# Fitting a nanobody to a DUF1579 protein, one mutant at a time

The surface this nanobody covers is a patch of strands and neighboring loops on a DUF1579 domain-containing protein from Mesorhizobium. It is largely hydrophobic, with leucines, isoleucines and aromatic rings lying alongside a few positively charged side chains. All structures and binding effects described here come from computation, not measurement.

The target sequence: MLVRLYLGAVLVALSLAQPAHAAEPRFFVSMAGKWSGKGSFRINTKASPVSVSCSFTAKSGDAFLTLDGNCRGLILISRSIGVRLKTDGQRYSGTYIGSRTGPAALSGRRKGQALNLAIRWAKLVNGDRDAEMRVEKIGTNAMRIVTIDKDLPSGKSVVTAQIDLKRN

The starting nanobody, 120 residues long: QWQLVESGGGLVQAGGSLRLSCTASGFTVSLYINAWYRQTAGNEREWVAFIYPGGSTRYAKSVKGRFTISRDNAKNTVYLQMNSLKPEDTAVYYCATVDDSPPIGFTLHWGQGTPVTVSS

Co-folded model of the target and the binder:
């Protein structure tokens, strides 16, 4: 009698343990690997673009992405960049690392093959703490990372970085 | 306020030497990449040298072996020792510091420049 009750309870518990995030298993997973490419960066709304070349290593699972990279610009100058993201299936949150102002908070949602993320800087940057990041998958072997900041005097949105990556 | 003030420019004969100085205020030079650039009339600024926070250095091909970038952390000052000067080295020399500003950190802060003339 006691053995039947234990077996029944175990079977019911196992059937309830299905993953809650099965709806998005491939978004982060397909990003794993090594990436390289070129882009541009503006330091403010009136500056000329600086060409950059970047490489990234992505590690991922169903609910997380770690993106670690290095960008070169201004001849022989390099910068380390990190992105840490996690998801519960609906919302995406994490940290952008690559600024002396401290780590920036990331939060947002996926729309199709793109993440639309709000950036919250740890300190004022260009007059406020707010910017935007978009991470877009383009087919299976390309992606684009864009940052957008606002020129507060004019209210105009300005692309402050665009990096076009291809899988190595 | 981040400020950079260059000094030590002037007139010198070919084959001669000059030492340029760049004194910083409002920040600590050893925390950033520091640079020298130069500019001739009608041209974009040309990179000359970098010194990195760890003390390693890089040079443009046209100056390698003749110019030395260094810094004195106690004086918060960056130097450019220019030896074996040629008339082609005639330019306004600018000190610069590479800021680590978001998103990627390639912001240049410039001094006002110091003119160097190398006569033949």
């Amino acid at each position: 009698m006691l053995v039947r009750l234990y077996l029944g309870a175990v079977l019911v518990a196992l059937s309830l343990a299905q993953p809650a995030h099965a709806a998005e298993p491939r978004f982060f997973v397909s990003m794993a690997g090594k990436w390289s490419g070129k882009g541009s960066f503006r330091i403010n709304t009136k500056a000329s673009p600086v060409s950059v070349s970047c490489s990234f290593t992505a590690k991922s699972g169903d609910a997380f992405l770690t993106l670690d990279g290095n960008c070169r610009g201004l001849i022989l100058i390099s910068r380390s960049i990190g992105v840490r993201l996690k998801t519960d299936g609906q919302r995406y949150s994490g940290t952008y690392i690559g600024s002396r102002t401290g780590p920036a908070a990331l939060s947002g949602r996926r729309k199709g093959q793109a993440l639309n993320l709000a950036i919250r800087w740890a300190k004022l940057v260009n007059g406020d703490r707010d910017a935007e990041m978009r991470v877009e998958k383009i087919g299976t072997n390309a992606m684009r990372i864009v940052t957008i900041d606002k020129d507060l005097p004019s209210g105009k949105s300005v692309v402050t970085a665009q990096i076009d990556l291809k899988r190595n | 306020q981040w400020q950079l003030v260059e000094s030590g420019g002037g007139l010198v004969q070919a084959g001669g030497s000059l030492r340029l100085s760049c004194t910083a205020s409002g920040f600590t030079v050893s925390l950033y990449i520091n640079a020298w650039y130069r500019q001739t009339a009608g041209n974009e600024r040309e990179w000359v040298a970098f010194i990195y926070p760890g003390g390693s250095t890089r040079y443009a091909k046209s100056v390698k072996g003749r110019f030395t970038i260094s810094r004195d952390n106690a004086k918060n000052t960056v130097y450019l020792q220019m030896n074996s000067l040629k008339p082609e080295d005639t330019a306004v020399y600018y000190c610069a510091t590479v800021d680590d500003s978001p998103p990627i950190g390639f912001t240049l802060h410039w001094g006002q420049g110091t003119p160097v003339t190398v006569s033949s």

Residues are numbered sequentially along each chain, not by an antibody scheme. Mutations are always in the binder, whose variable loops are CDR1, CDR2 and CDR3. Each mutant is made from, and compared with, the parent sequence, meaning the best design up to that point.

## 1. p.Arg58Phe/p.Thr107Val

Binder Arg58 in CDR2 rests against target Leu76, and binder Thr107 in CDR3 against target Ile43. What's the verdict on making both hydrophobic?

Unfavorable: predicted binding is weaker, and the parent sequence stays. No reliable bound structure emerges, so contacts cannot tell us which mutation is responsible.

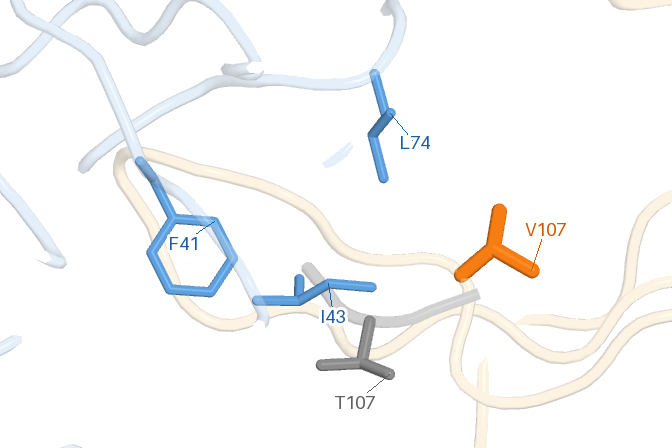
p.Thr107Val overlaid on the parent pose near target Phe41, Ile43 and Leu74, with the old side chain gray, the new one orange and target residues blue. Each close-up shows one of several predicted models, with close polar atoms joined by dashes; only those that persist from model to model count as bonds in the text.

## 2. p.Ile104Phe

In CDR3, Ile104 touches target Phe41, Arg79 and Ile81. With phenylalanine here, is the binder expected to keep, gain or lose binding?

It is likely to lose binding, and the mutant is set aside. Its placement is uncertain, though a larger, rigid ring may be hard for this version of the loop to accommodate.

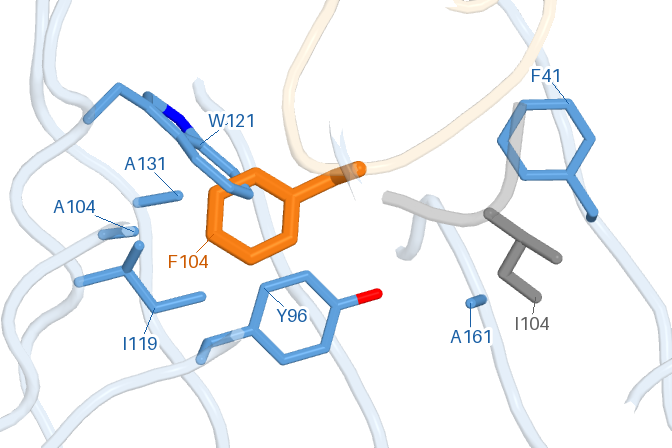
p.Ile104Phe overlaid on the parent pose near target Phe41, Tyr96 and Trp121.

## 3. p.Phe106Ala

Phe106 of CDR3 nestles among target Phe41, Val52, Arg72, Gly73, Leu74, Ile77 and Arg79. Does trimming it to alanine cost affinity?

Yes, predicted affinity falls, so Phe106 stays. The mutant has no dependable pose, but a methyl group presumably cannot fill the space the ring occupies.

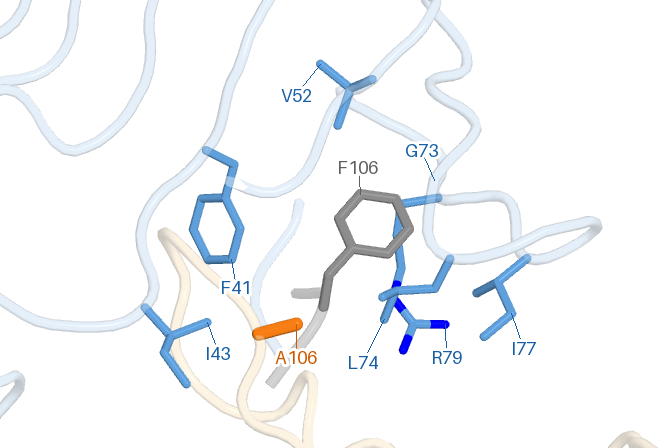
p.Phe106Ala overlaid on the parent pose among target Phe41, Val52, Leu74 and Ile77.

## 4. p.Arg58Gln/p.Thr107Ser

Binder Arg58, beside target Leu76, loses its charge, while binder Thr107, beside target Ile43, loses a methyl group. What verdict does this pair earn?

An unfavorable one: computed binding goes down, and neither mutation is kept. Keeping both positions polar is apparently not enough, and without a trustworthy structure the cause remains open.

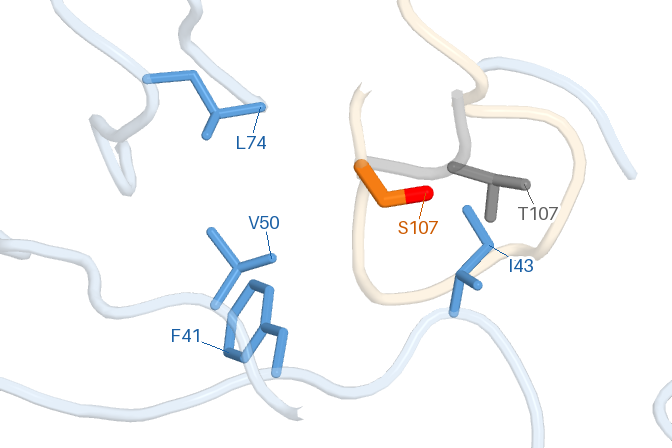
p.Thr107Ser with target Phe41, Ile43, Val50 and Leu74.

## 5. p.Phe50Met/p.Leu108Phe

Phe50 in CDR2 lies against target Leu76 and Ile77, and Leu108 in CDR3 meets target Leu74. If this mutant were made, would it lose grip?

Yes, its grip is predicted to loosen, and the parent sequence stands. The mutant cannot be placed with confidence. Both replacements are hydrophobic, so shape may matter at one or both positions.

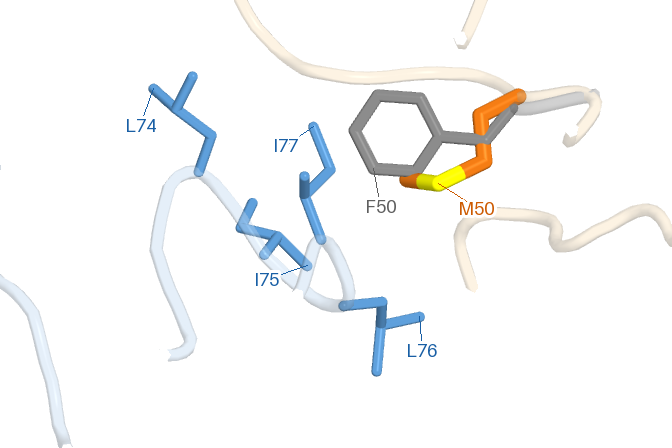
p.Phe50Met overlaid on the parent pose beside target Leu74 through Ile77.

## 6. p.Tyr32Ile/p.Pro102Asn

Tyr32 in CDR1 only grazes target Arg100, whereas Pro102 in CDR3 sits against target Ser99, Thr101, Trp121 and Val125. Is binding better or worse with both replaced?

Worse: modeled binding drops, and both mutations are discarded. The new contacts are unclear. Polar asparagine may suit the target's tryptophan and valine less well than proline does, but the CDR1 mutation could also contribute.

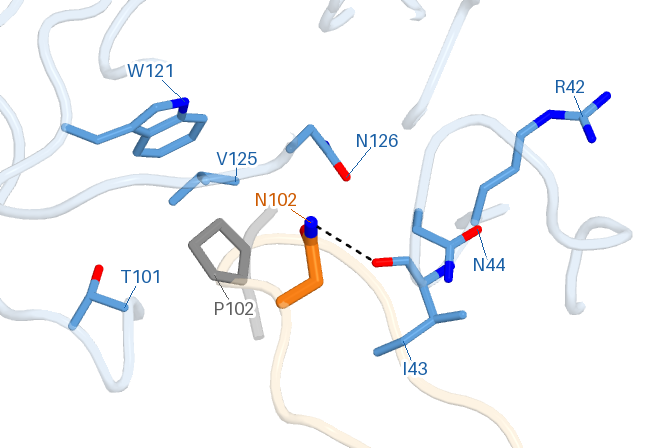
p.Pro102Asn with target Ile43, Thr101, Trp121 and Val125.

## 7. p.Ile104Tyr/p.Phe106Ser

Binder Ile104 and Phe106 share target Phe41 and Arg79 as neighbors. What's the verdict on enlarging the first and shrinking the second?

Unfavorable, with weaker binding predicted, so the pair is dropped. No convincing pose is available. Losing the ring at 106 is a plausible cause, as in the alanine mutant, although tyrosine's effect cannot be separated out.

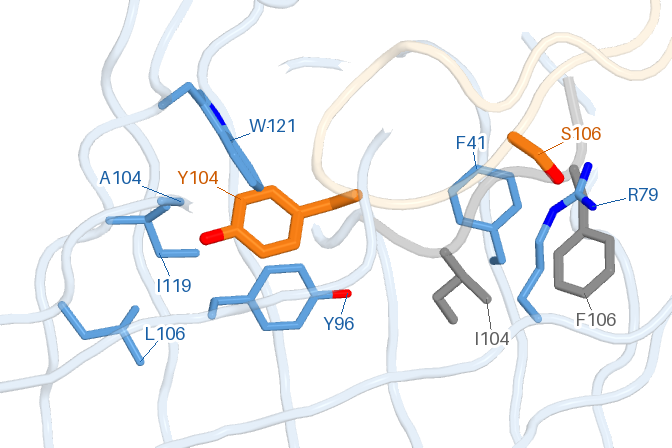
p.Ile104Tyr/p.Phe106Ser overlaid on the parent pose near target Phe41, Arg79, Tyr96 and Trp121.

## 8. p.Val98Ala/p.Phe106Trp

Val98 of CDR3 leans on target Ile77, which also lines the site around binder Phe106. With less bulk at 98 and more at 106, should we expect binding to hold, rise or fall?

It is expected to fall, leaving the parent sequence in place. The bound arrangement is unresolved. Tryptophan may be too large, alanine too small, or both.

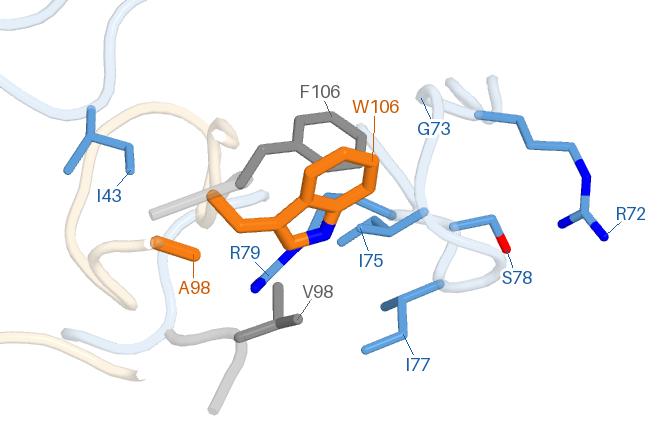
p.Val98Ala/p.Phe106Trp with target Arg72, Gly73, Ile77 and Arg79.

## 9. p.Phe50Thr

The ring of binder Phe50 covers target Leu76 and Ile77. Does a threonine in its place lose affinity?

Yes, the prediction is for lower affinity, and threonine is rejected. There is no firm structure to inspect, but a short, partly polar side chain probably covers this hydrophobic loop poorly.

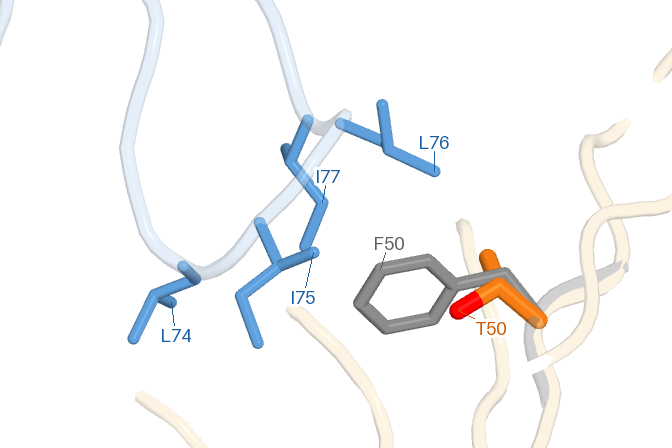
p.Phe50Thr overlaid on the parent pose beside target Leu74 through Ile77.

## 10. p.Asp100Pro/p.Leu108Ile

In CDR3, Asp100 lies against target Arg100, and Leu108 against target Leu74. How should we judge proline and isoleucine here?

Unfavorably: computed binding declines, and neither is retained. The pose is too uncertain to explain why. Proline removes a negative charge near an arginine and restricts the backbone, while isoleucine moves a side-chain branch, and either could matter.

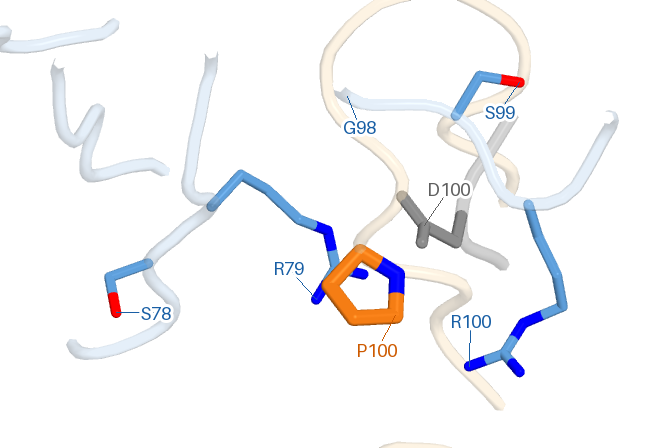
p.Asp100Pro overlaid on the parent pose near target Arg79, Ser99 and Arg100.

## 11. p.Pro102Tyr/p.Pro103Met

Binder Pro102 contacts the patch around target Trp121. Its CDR3 neighbor Pro103 touches target Phe41 and hydrogen bonds through its backbone to target Tyr96. Would replacing both prolines loosen the grip?

Yes, a looser grip is predicted, so both prolines stay. No clear binding mode emerges. Prolines limit backbone motion, and these may help hold CDR3 in a shape that fits.

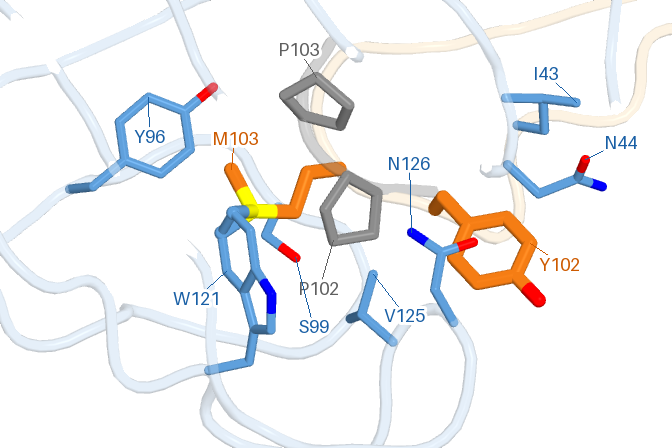
p.Pro102Tyr/p.Pro103Met with target Tyr96, Ser99, Trp121 and Val125.

## 12. p.Arg58Val

Here binder Arg58, which reaches target Leu76, changes alone. Does the valine mutant bind better or worse than the parent sequence?

Worse, by prediction, and arginine remains. Valine's contacts cannot be assigned reliably. Every replacement tried at 58 appears in a losing mutant, which suggests that arginine's long reach or its charge is useful.

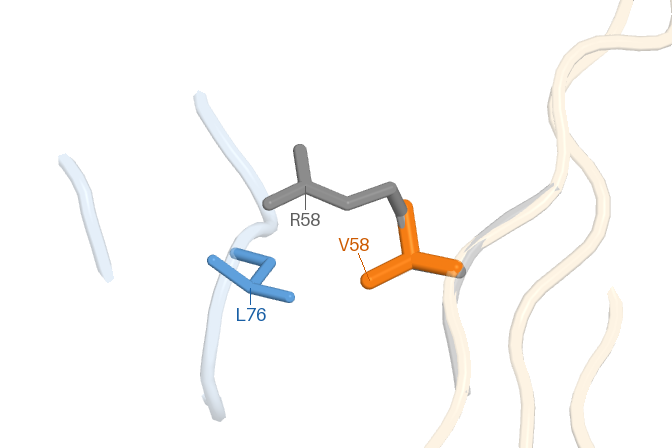
p.Arg58Val overlaid on the parent pose beside target Leu76.

## 13. p.Asp100Trp/p.Gly105Gln

Binder Asp100 adjoins target Arg100, and the backbone of CDR3's Gly105 hydrogen bonds to target Arg79. What's the verdict on adding bulk at both?

Unfavorable: modeled binding weakens, and the parent sequence is unchanged. With the pose in doubt, crowding, lost charge and the loss of glycine's backbone freedom all remain possible explanations.

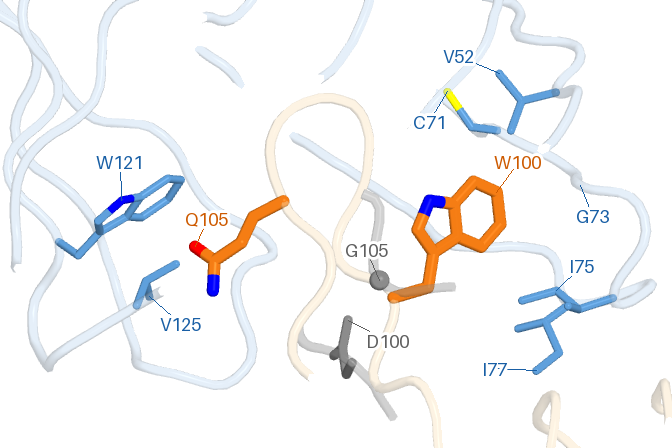
p.Asp100Trp/p.Gly105Gln with target Val52, Cys71, Ile77 and Trp121.

## 14. p.Ile104Phe/p.Thr107Gly

Binder Ile104 contacts target Phe41, Arg79 and Ile81, while binder Thr107 meets target Ile43. Is this mutant expected to keep, gain or lose binding?

It is expected to gain by a large margin, and it becomes the parent sequence. Phe104 settles among target Phe41, Val52, Cys71 and Ile163, a hydrophobic setting well suited to an aromatic ring. Gly107 just brushes target Phe41.

Elsewhere, binder Asp100 gains a salt bridge to target Lys123, binder Ser101 reaches target Ile43, and binder Phe50 reaches target Leu74. Hydrogen bonds from binder Tyr52 to the target Leu76 backbone, and from the binder Asp99 backbone to target Arg79, are lost.

Since p.Ile104Phe alone lowers predicted binding, glycine makes the difference in that background, perhaps by letting the loop bend to seat the ring. Glycine is not tested alone, so its effect without Phe104 is unknown.

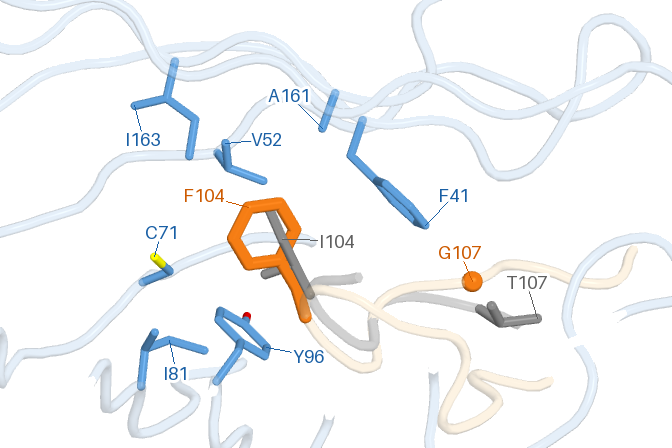
p.Ile104Phe/p.Thr107Gly with target Phe41, Val52, Cys71 and Ile163.

## 15. p.Ser101Tyr

In the new parent sequence, Ser101 of CDR3 touches target Ile43. Does swapping it for tyrosine sacrifice affinity?

Yes, predicted affinity falls sharply, and serine stays. Tyr101 still meets target Ile43 and adds a backbone hydrogen bond to target Arg79, while binder Tyr32 and Pro103 also gain contacts. However, the salt bridge to target Lys123 disappears, and binder Phe50 and Val98 both leave target Leu74. The bulky ring may force a rearrangement that costs more than it adds.

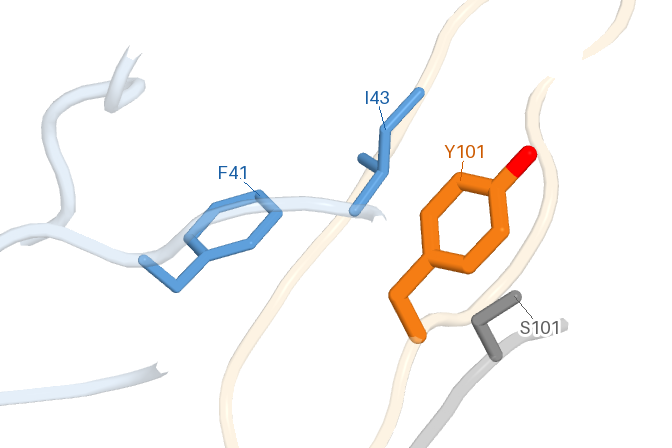
p.Ser101Tyr with target Phe41 and Ile43.

## 16. p.Asp100Tyr

Binder Asp100 now lies against target Arg100 and pairs with target Lys123. What verdict does tyrosine earn here?

An unfavorable one: computed binding goes down, so aspartate is kept. Tyr100 contacts target Ile77, Arg79 and Arg100, with a backbone hydrogen bond to Arg79, but cannot form the salt bridge. The pose shifts, giving binder Pro102 and Pro103 new contacts while binder Leu31, Ile33 and Phe50 lose some. A small acidic residue probably suits these basic neighbors better.

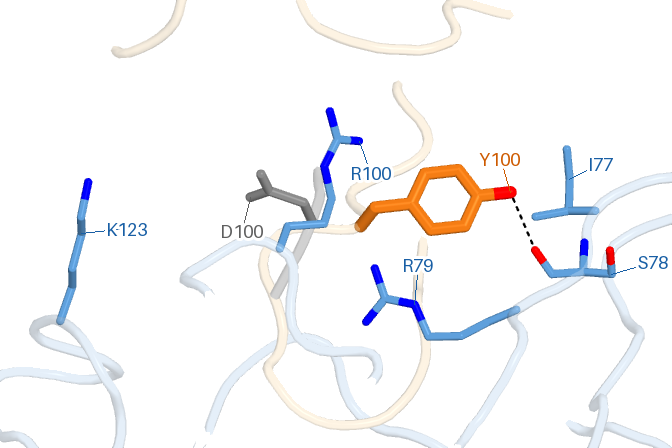
p.Asp100Tyr with target Ile77, Arg79, Arg100 and Lys123.

## 17. p.Phe50Tyr

Binder Phe50 now spans target Leu74, Leu76 and Ile77. With a hydroxyl added to its ring, is binding better or worse?

Better: predicted binding improves, and the mutation is carried forward. Tyr50 stays against target Leu76 and Ile77 and hydrogen bonds to the backbone of target Leu74. Unlike methionine or threonine, it preserves the ring, and the added polar bond likely explains the gain.

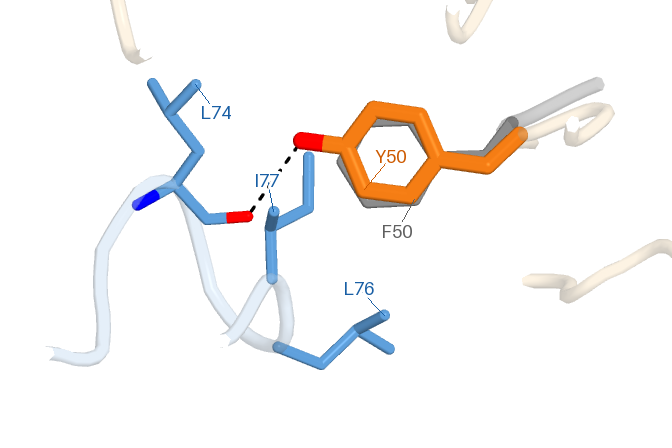
p.Phe50Tyr with target Leu74, Leu76 and Ile77.

## What this target wants from a binder

The best design overall is p.Phe50Tyr/p.Ile104Phe/p.Thr107Gly. It is predicted to bind far better than the starting nanobody, with a confidently modeled interface.

Its sequence: QWQLVESGGGLVQAGGSLRLSCTASGFTVSLYINAWYRQTAGNEREWVAYIYPGGSTRYAKSVKGRFTISRDNAKNTVYLQMNSLKPEDTAVYYCATVDDSPPFGFGLHWGQGTPVTVSS

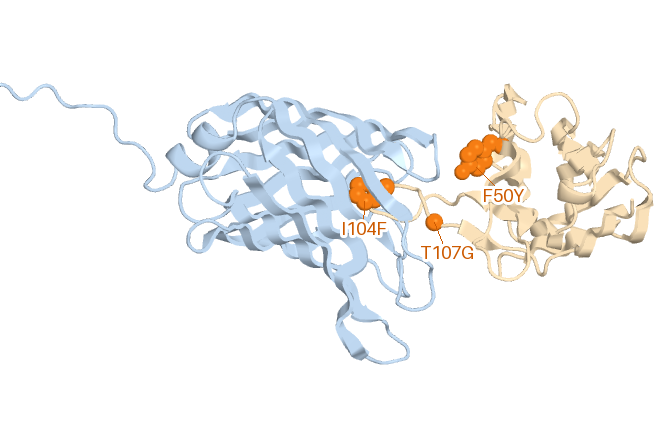
The whole final complex, with the target pale blue, the binder pale orange and the side chains that differ from the start as orange spheres.

The predictions favor a CDR3 that presses Phe104 and Phe106 into the hydrophobic strand surface around target Phe41, Val52 and Cys71, with Phe104 favored only alongside Gly107. Binder Pro102 and Pro103 cover target Trp121, while the backbones of binder Pro103 and Gly105 bond to target Tyr96 and Arg79, respectively. An acidic residue at binder position 100, facing target Lys123, and a small one at 101 complete the loop.

Against the target loop from Leu74 to Ile77, the predictions favor tyrosine at binder position 50 and arginine at 58, with hydrophobic support from binder Ile33, Trp47, Val98 and Leu108.

They disfavor shrinking binder positions 50, 58 or 106 and placing bulky rings at 100 or 101. Replacing the prolines or Gly105 also looks risky, though that evidence comes only from paired mutations.